# Reading an antibody interface with a bacterial BRCT domain-containing protein

The starting design is an antibody Fv modelled against a bacterial BRCT domain-containing protein, where it sits across a helical surface and the adjoining loop. The target sequence may represent just one domain of that protein.

Target: MNIRIQNFGENLLNRPSGREAFLMAKAYIFKDIKPTEEIVLDFEEIKVMTPSWLDEFITGIKTEFNNELKYINTENPSVSASLKTILV

Starting design: VH: QVQLVQSGAEVKKPGSSVKVSCKASGGTFSNYVYSWVRQAPGQGLEYLGWIFLKFDIIKYNEKFKGRVTITADKSTSTAYMELSSLRSEDTAVYYCARSDEGSGPTGISLDYWGQGTMVTVSS VL: DVVMTQSPLSLPVTLGQPASISCRSSQSLVDSFGNTVLYWFQQRPGQSPRRLIYKASNRSSGVPDRFSGSGSGTDFTLKISRVEAEDVGVYYCMQTVRFIPTFGQGTKLEIK

Computed backbone of the complex, before any changes:
């Protein structure tokens, strides 16, 4: 399953919007997800992201789902920095 | 004011295809889920699938595997449903419906319905 | 697939009397948000369906207060406290706990 993060916006800046994005993904994207499905987070076309936004989004996924996470198109400097912050 | 206006009735031969349109007004078209539901004469309601442009998601009822295609055109605020390889049992009224998100995430709620499009499949 | 089973399938009612329609699901309709995602629709003769009840017990805008929904888990009820002539039609329950909603078979309400 591929999730285009830009669908939540191009500027992803704070915890409340990260939490809201997770709840929307839970409602429309993760409903009926099979345990064997891989969740691919696609960061194409993101302008700016903060560690706080990303932490809320990923923590929501990891708290409620056991599916493996993958990250693609992470070349934007704020995306790369945010991933380093929360995945270490 | 929300309004869903569907294309007119169609008569088709077995083995052909039909494409029904649903022009929406009210709100931002890509922010809503557009669903397709059918009703054979004297029968109940049967779900075909739905589209949500905000997340680039389309879901189909597996019963129709490969025969139903749901698309949308943001520039004209129009959703489409195409059913191929038509059979006589596909004779039905086809409805589009819009689901609004209320406060918080709510999923499919079918808040507004189009007037229906009769599709008759006969030889 | 979530199977929705309505009873009765045909419901003749005297004007002014109460009516009750049962809907049972093959699995819980409580979603991961804690909502009970059960909906009731009315289809009057020759018309499109309209939503009466959302999330088991909430009346949609413009629906008279003689309509009420109740239930939880797998067992749900639509009640009409006093049936009026305009209530003639077919009533459907629907679940949205899965991506593809499913409907009950419908209950045809008639005035006897």
């Amino acid at each position: 399953m591929n999730i285009r993060i830009q669908n939540f916006g191009e500027n992803l800046l704070n915890r409340p919007s990260g939490r809201e994005a997770f709840l929307m993904a839970k409602a429309y994207i993760f409903k009926d997800i099979k345990p064997t499905e891989e969740i691919v987070l696609d960061f194409e076309e993101i302008k700016v992201m903060t560690p706080s936004w990303l932490d809320e989004f990923i923590t929501g996924i990891k708290t409620e789902f056991n599916n493996e996470l993958k990250y693609i198109n992470t070349e934007n400097p704020s995306v790369s920095a945010s991933l380093k912050t929360i995945l270490v | 004011q929300v309004q869903l206006v569907q294309s007119g009735a169609e008569v088709k031969k077995p083995g052909s295809s039909v494409k029904v349109s649903c022009k929406a007004s009210g709100g931002t078209f890509s922010n809503y889920v557009y669903s397709w539901v059918r009703q054979a004469p004297g029968q109940g309601l049967e779900y075909l699938g739905w589209i949500f442009l905000k997340f680039d998601i389309i879901k189909y009822n597996e019963k129709f595997k490969g025969r139903v295609t749901i698309t949308a055109d943001k520039s004209t605020s129009t959703a489409y449903m195409e059913l191929s390889s038509l059979r006589s049992e596909d004779t039905a009224v086809y409805y589009c419906a819009r689901s609004d998100e209320g406060s918080g995430p709510t999923g499919i709620s079918l808040d507004y319905w189009g007037q229906g499009t009769m599709v008759t499949v006969s030889s | 697939d979530v199977v929705m089973t309505q009873s009765p399938l045909s419901l003749p009612v005297t004007l002014g009397q109460p009516a009750s329609i049962s809907c049972r699901s093959s699995q819980s309709l409580v979603d991961s948000f804690g909502n009970t995602v059960l909906y009731w629709f009315q289809q009057r003769p020759g018309q499109s369906p309209r939503r009466l009840i959302y999330k088991a017990s909430n009346r949609s805008s413009g629906v008279p207060d003689r309509f009420s929904g109740s239930g939880s888990g797998t067992d749900f009820t639509l009640k009409i406290s006093r049936v009026e002539a305009e209530d003639v039609g077919v009533y459907y329950c629907m679940q949205t706990v899965r991506f593809i909603p499913t409907f009950g078979q419908g209950t045809k309400l008639e005035i006897k």

The structures and changes in binding described here are all predicted, not measured. Numbering runs sequentially along each chain, without an antibody scheme. Binder residues are labelled VH or VL.

VH Val33, Phe52 and Ile57 gather around target Tyr28, which also makes a hydrogen bond with the backbone of VH Gly107. VH Phe55 and Pro105 meet the area around target Met24. VL covers target Lys26 and Ala27 with CDR-L1 and reaches the target's loop at Lys31 and Asp32 with CDR-L3. Each mutant is built on, and compared with, the best design so far, called the incumbent.

## 1. VH T106M

VH Thr106, in CDR-H3, has no stable contact with the target. T106M probably makes no difference to binding, so the starting design stays. The methionine only grazes target Ala27 and Tyr28, apparently burying too little surface to matter.

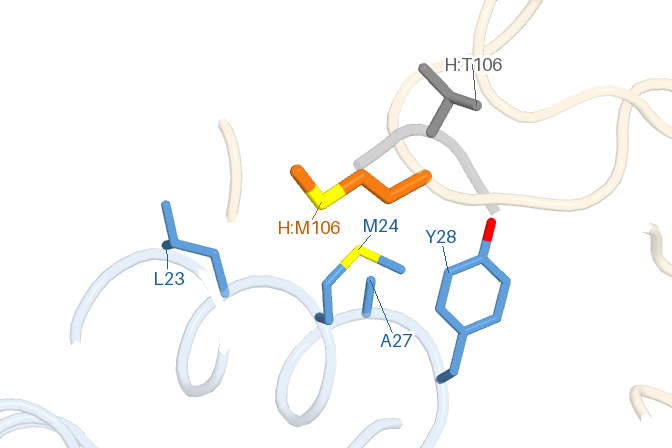
VH T106M, with the old side chain in gray, the new one in orange, and target Leu23, Met24, Ala27 and Tyr28 in blue. These views use one predicted model apiece and draw its polar contacts as dashes; the description keeps to bonds found in a majority of the models.

## 2. VL F33L

VL Phe33, in CDR-L1, rests against target Lys26 and Ala27. Applied to this design, F33L yields a predicted looser binder and is dropped. The mutant cannot be placed reliably on the target, so there are no contacts to explain the loss.

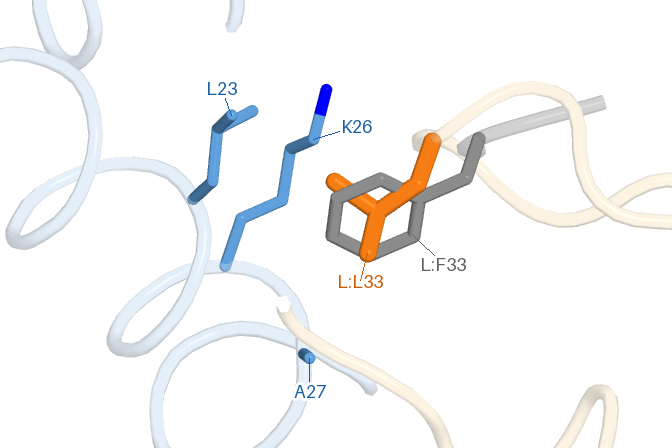
VL F33L beside target Leu23, Lys26 and Ala27.

## 3. VH F52Y

VH Phe52, in CDR-H2, lies against target Tyr28, and tyrosine adds a hydroxyl to its ring. The F52Y mutant is expected to lose affinity, so phenylalanine stays. No dependable pose emerges, but the hydroxyl may be hard to accommodate in a nonpolar contact.

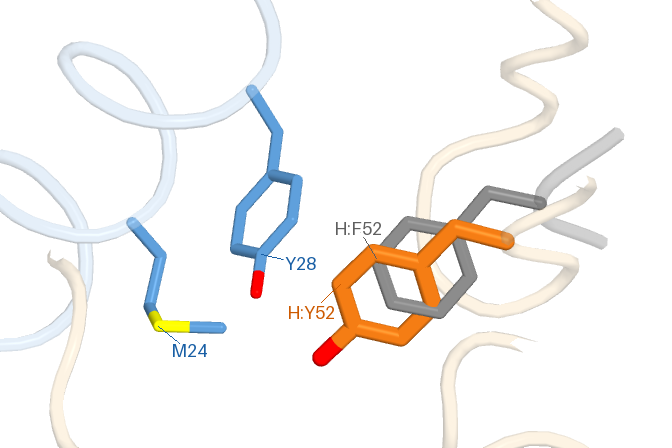
VH F52Y beside target Met24 and Tyr28.

## 4. VL F99D

VL Phe99, in CDR-L3, touches target Tyr28, Ile29, Lys31 and Asp32, with a backbone hydrogen bond to the last. In predicted binding, the F99D mutant is greatly improved, and it becomes the incumbent.

The aspartate keeps the backbone bond and the contact with target Asp32, but brings two negative charges together. VL Arg98 also loses its salt bridge to that residue, and VH Phe55 loses contact with target Asn7. These changes do not explain the gain. One possibility is that this loop position prefers a side chain with some polarity.

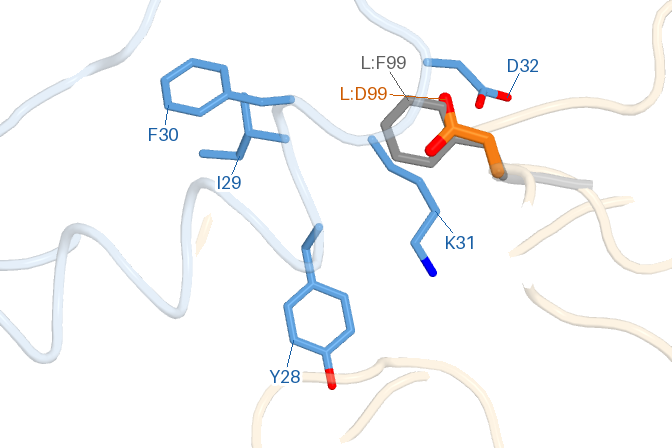
VL F99D beside the target stretch from Tyr28 to Asp32.

## 5. VH F55L and VH T106Y

In the incumbent, VH Phe55 of CDR-H2 contacts target Phe8 and Met24, while VH Thr106 just brushes target Ala27 and Lys31. With F55L and T106Y together, the mutant is predicted to bind more strongly than the incumbent, and both substitutions are carried forward.

VH Leu55 keeps the old contacts and adds target Tyr28 and Ile29. VH Tyr106 lies along target Leu23, Met24, Ala27 and Tyr28. Nearby, VH Trp50 now reaches target Tyr28 and VH Lys54 reaches target Met24, while VH Pro105 leaves target Leu23. Fuller coverage of the hydrophobic helix face is a plausible cause, though neither substitution can be credited alone.

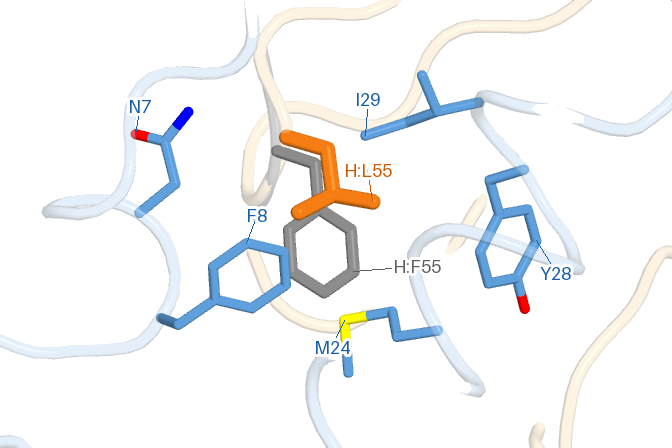
VH F55L among target Asn7, Phe8, Met24, Tyr28 and Ile29.

## 6. VH L55T

VH Leu55 sits against target Phe8, Met24, Tyr28 and Ile29. With L55T, the binder is predicted to underperform the incumbent by a wide margin, and leucine stays. The mutant has no trustworthy pose. Threonine is shorter, beta-branched and partly polar, so it probably covers this greasy patch poorly.

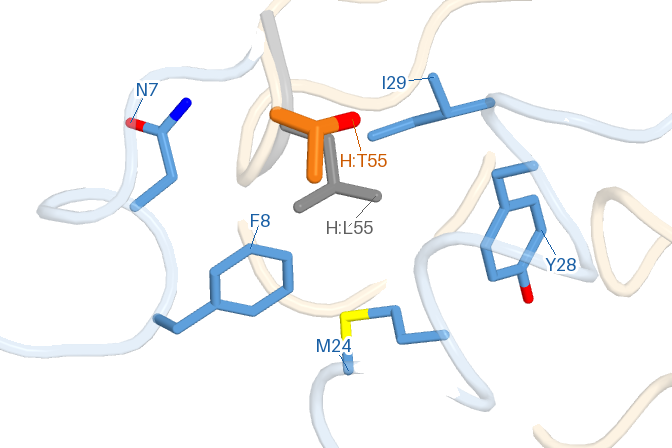
VH L55T laid onto the earlier design's pose, near target Phe8, Met24, Tyr28 and Ile29.

## 7. VL S32K

VL Ser32, in CDR-L1, touches target Lys26 and makes a backbone hydrogen bond to it. S32K is predicted to make no real difference to binding and is not kept. The lysine reaches target Lys31 and Phe65 while preserving the bond, which suggests that the main chain does the useful work here.

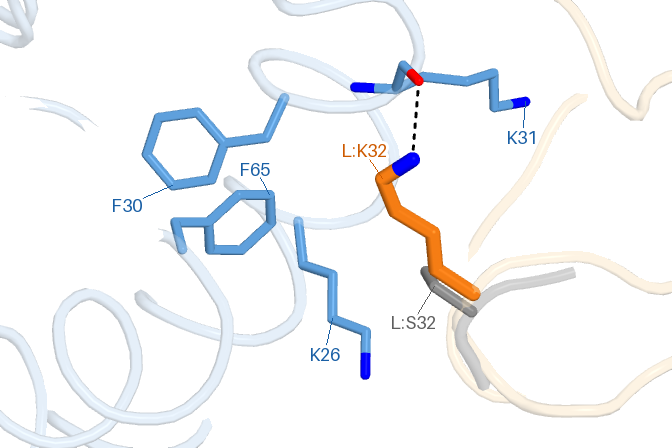
VL S32K with target Lys26, Phe30, Lys31 and Phe65.

## 8. VL D99Y

VL Asp99 holds target Asp32 through a backbone hydrogen bond, despite their like charges. D99Y yields a binder computed to be about equivalent to the incumbent, so aspartate remains.

Tyrosine keeps that bond, touches target Ile29, Lys31 and Asp32, and hydrogen-bonds to the backbone of target Ile29. Neither the added contacts nor the removal of the charge brings a net benefit. Since a ring is tolerated in this background, bulk alone seems unlikely to explain the earlier result with phenylalanine.

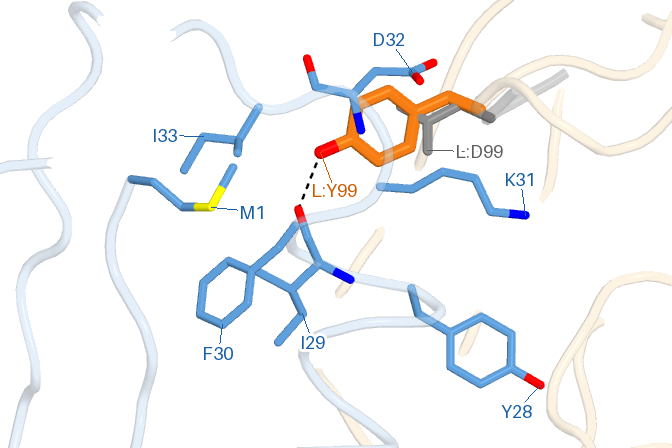
VL D99Y with target Met1 and the stretch from Tyr28 to Ile33.

## 9. VH L55K and VL F33V

VH Leu55 covers the hydrophobic patch around target Phe8 and Met24, and VL Phe33 now lies on target Leu23, Lys26 and Ala27. The mutant combining L55K and F33V is expected to lose a great deal of affinity and is discarded.

It gives no reliable pose. Placing a charge on the hydrophobic patch is a likely cost, but the other aliphatic replacement of VL Phe33 also fared worse, so the blame cannot be apportioned.

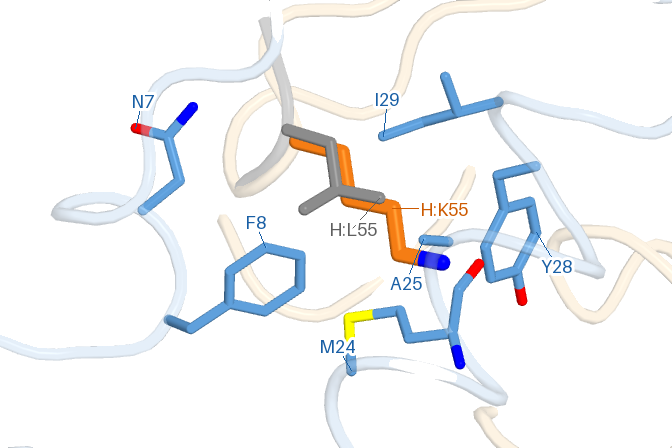
VH L55K laid onto the earlier design's pose, near target Phe8, Met24, Tyr28 and Ile29.

## 10. VH K54Q

VH Lys54, in CDR-H2, leans on target Met24. Binding-wise, the K54Q mutant is modelled as essentially unchanged, and lysine stays. Glutamine makes the same contact, so the positive charge appears dispensable.

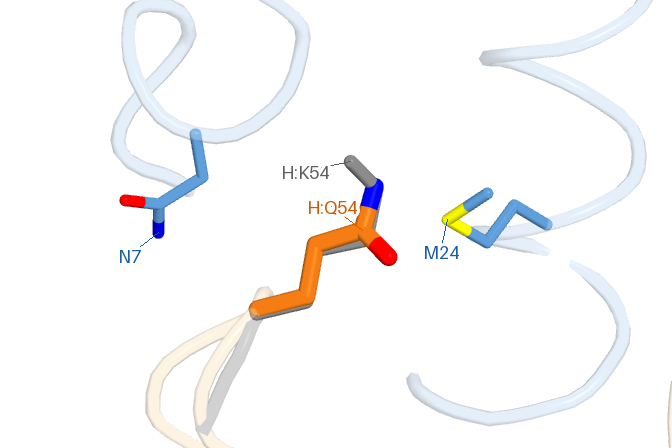
VH K54Q beside target Asn7 and Met24.

## 11. VH G107D

VH Gly107, in CDR-H3, makes a backbone hydrogen bond to target Tyr28. The G107D mutant is predicted to bind the target about as strongly as the incumbent and is not adopted. Aspartate preserves the bond, suggesting that the loop does not need glycine's flexibility to form it.

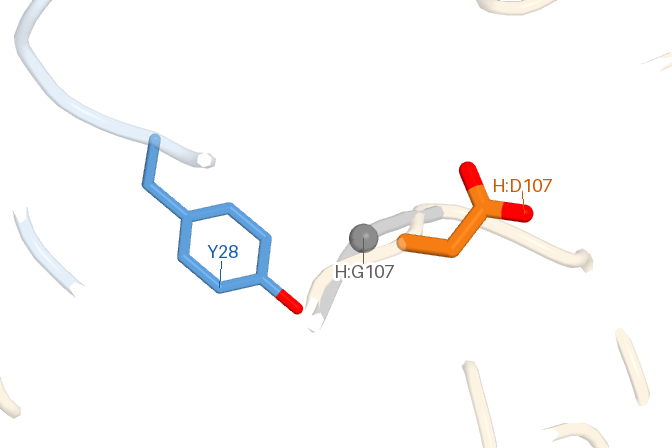
VH G107D beside target Tyr28.

## 12. VH F52K

VH Phe52 still presses on target Tyr28, and F52K trades its ring for a flexible, charged chain. In the prediction, this binder falls far short of the incumbent and is rejected. No convincing pose is found. Taken with F52Y, the result suggests that this site prefers a nonpolar ring.

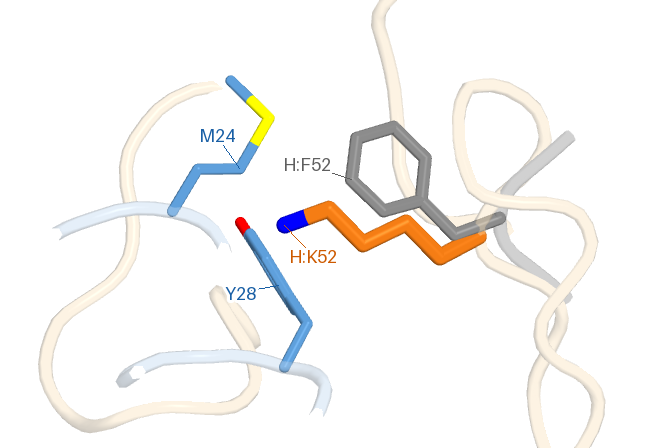
VH F52K laid onto the earlier design's pose, near target Met24 and Tyr28.

## 13. VL D99H

VL Asp99 lies against target Asp32 and bonds to it through the backbone. D99H probably leaves modelled binding as it is, so the incumbent stands.

Histidine retains that bond, touches target Lys31 and Asp32, and hydrogen-bonds to the backbone of target Lys31. VL Arg98 regains its salt bridge with target Asp32, without an evident payoff. Aspartate, tyrosine and histidine all carry a polar group that phenylalanine lacks, which fits a preference for polarity without proving it.

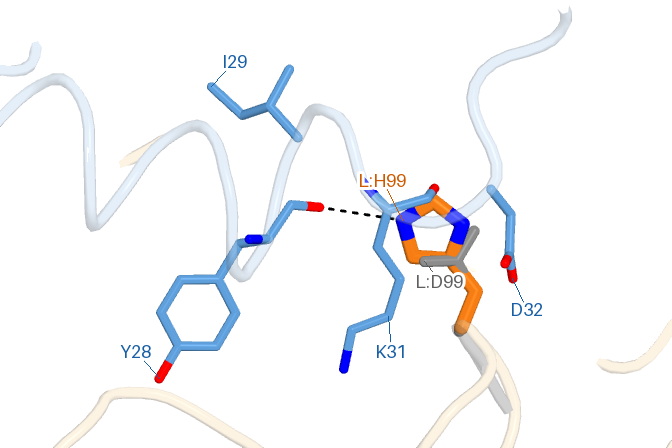
VL D99H with target Tyr28, Ile29, Lys31 and Asp32.

## 14. VL F33Q

VL Phe33 spans target Leu23, Lys26 and Ala27. Applied to the incumbent, F33Q yields a binder of similar predicted strength and is not carried forward. Glutamine touches only target Lys26. A ring is therefore apparently optional, although the contacts do not explain why glutamine is tolerated when leucine, in the starting design, is not.

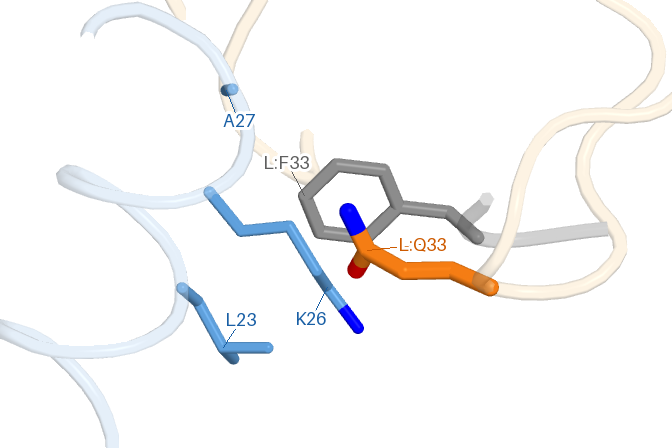
VL F33Q beside target Leu23, Lys26 and Ala27.

## 15. VH Y106W and VH G107T

VH Tyr106 covers target Leu23, Met24, Ala27 and Tyr28, next to the backbone bond from VH Gly107 to target Tyr28. The mutant with Y106W and G107T is expected to lose affinity, and neither substitution is kept.

Tryptophan picks up target Glu20 but gives up target Tyr28, while threonine maintains the backbone bond. VL Arg98 also loses contact with target Asp32. Either the shifted ring or a beta-branched residue straining the loop could be responsible.

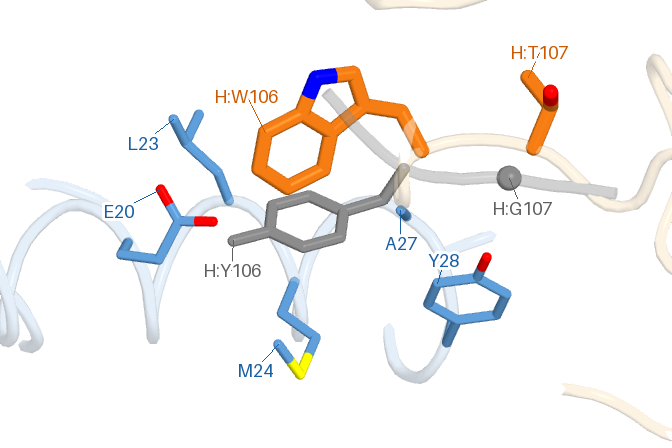
VH Y106W and G107T with target Glu20, Leu23, Met24, Ala27 and Tyr28.

## 16. VH I57V

VH Ile57, in CDR-H2, contacts target Ile29 in the incumbent, and valine is one carbon smaller. Binding-wise, the I57V mutant is predicted to be improved, and it becomes the incumbent. Valine touches the same residue, so the contact itself does not explain the gain. The smaller side chain may let the loop settle more comfortably.

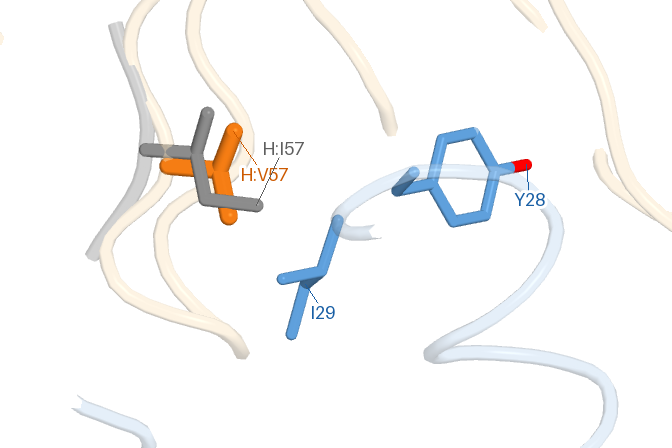
VH I57V beside target Tyr28 and Ile29.

## What the target wants from a binder

The best design carries VH F55L, I57V and T106Y with VL F99D. It is predicted to bind far better than the start, with a confidently modelled interface.

Final design: VH: QVQLVQSGAEVKKPGSSVKVSCKASGGTFSNYVYSWVRQAPGQGLEYLGWIFLKLDVIKYNEKFKGRVTITADKSTSTAYMELSSLRSEDTAVYYCARSDEGSGPYGISLDYWGQGTMVTVSS VL: DVVMTQSPLSLPVTLGQPASISCRSSQSLVDSFGNTVLYWFQQRPGQSPRRLIYKASNRSSGVPDRFSGSGSGTDFTLKISRVEAEDVGVYYCMQTVRDIPTFGQGTKLEIK

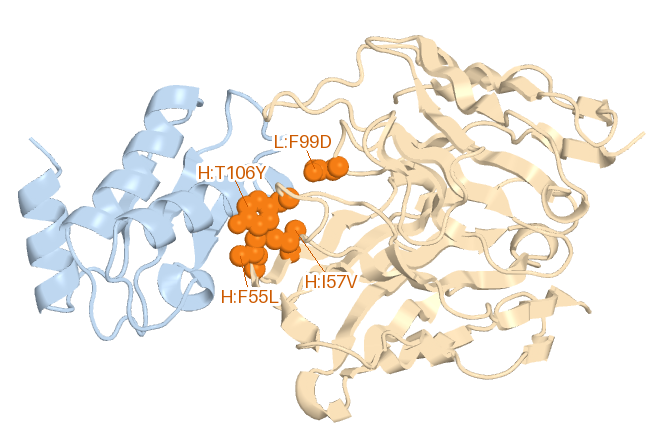
The whole final complex, with the target in pale blue, the binder in pale orange and the side chains that differ from the start as orange spheres.

The predictions favor a hydrophobic enclosure around target Met24 and Tyr28. That means phenylalanine at VH 52 and the pairing of leucine at VH 55 with tyrosine at VH 106, supported by VH Val33 and Trp50. Next to target Ile29, valine is preferred to isoleucine at VH 57.

Polar contacts surround this core. In the final model, VH Asp56 and the backbone of VH Leu55 hydrogen-bond to target Asn7, VH Tyr106 bonds to target Glu20, and VL Arg98 forms a salt bridge with target Asp32. Backbone bonds from VH 107 and VL 32, 96 and 99 persist from the start.

There is latitude at VH 54 and VL 32, and VH 107 accepts aspartate. VL 33 takes phenylalanine or glutamine, while VL 99 does about equally well with aspartate, tyrosine or histidine. The predictions argue against polar or charged replacements at VH 52 and 55, leucine at VL 33, phenylalanine at VL 99, and tryptophan at VH 106 combined with threonine at VH 107.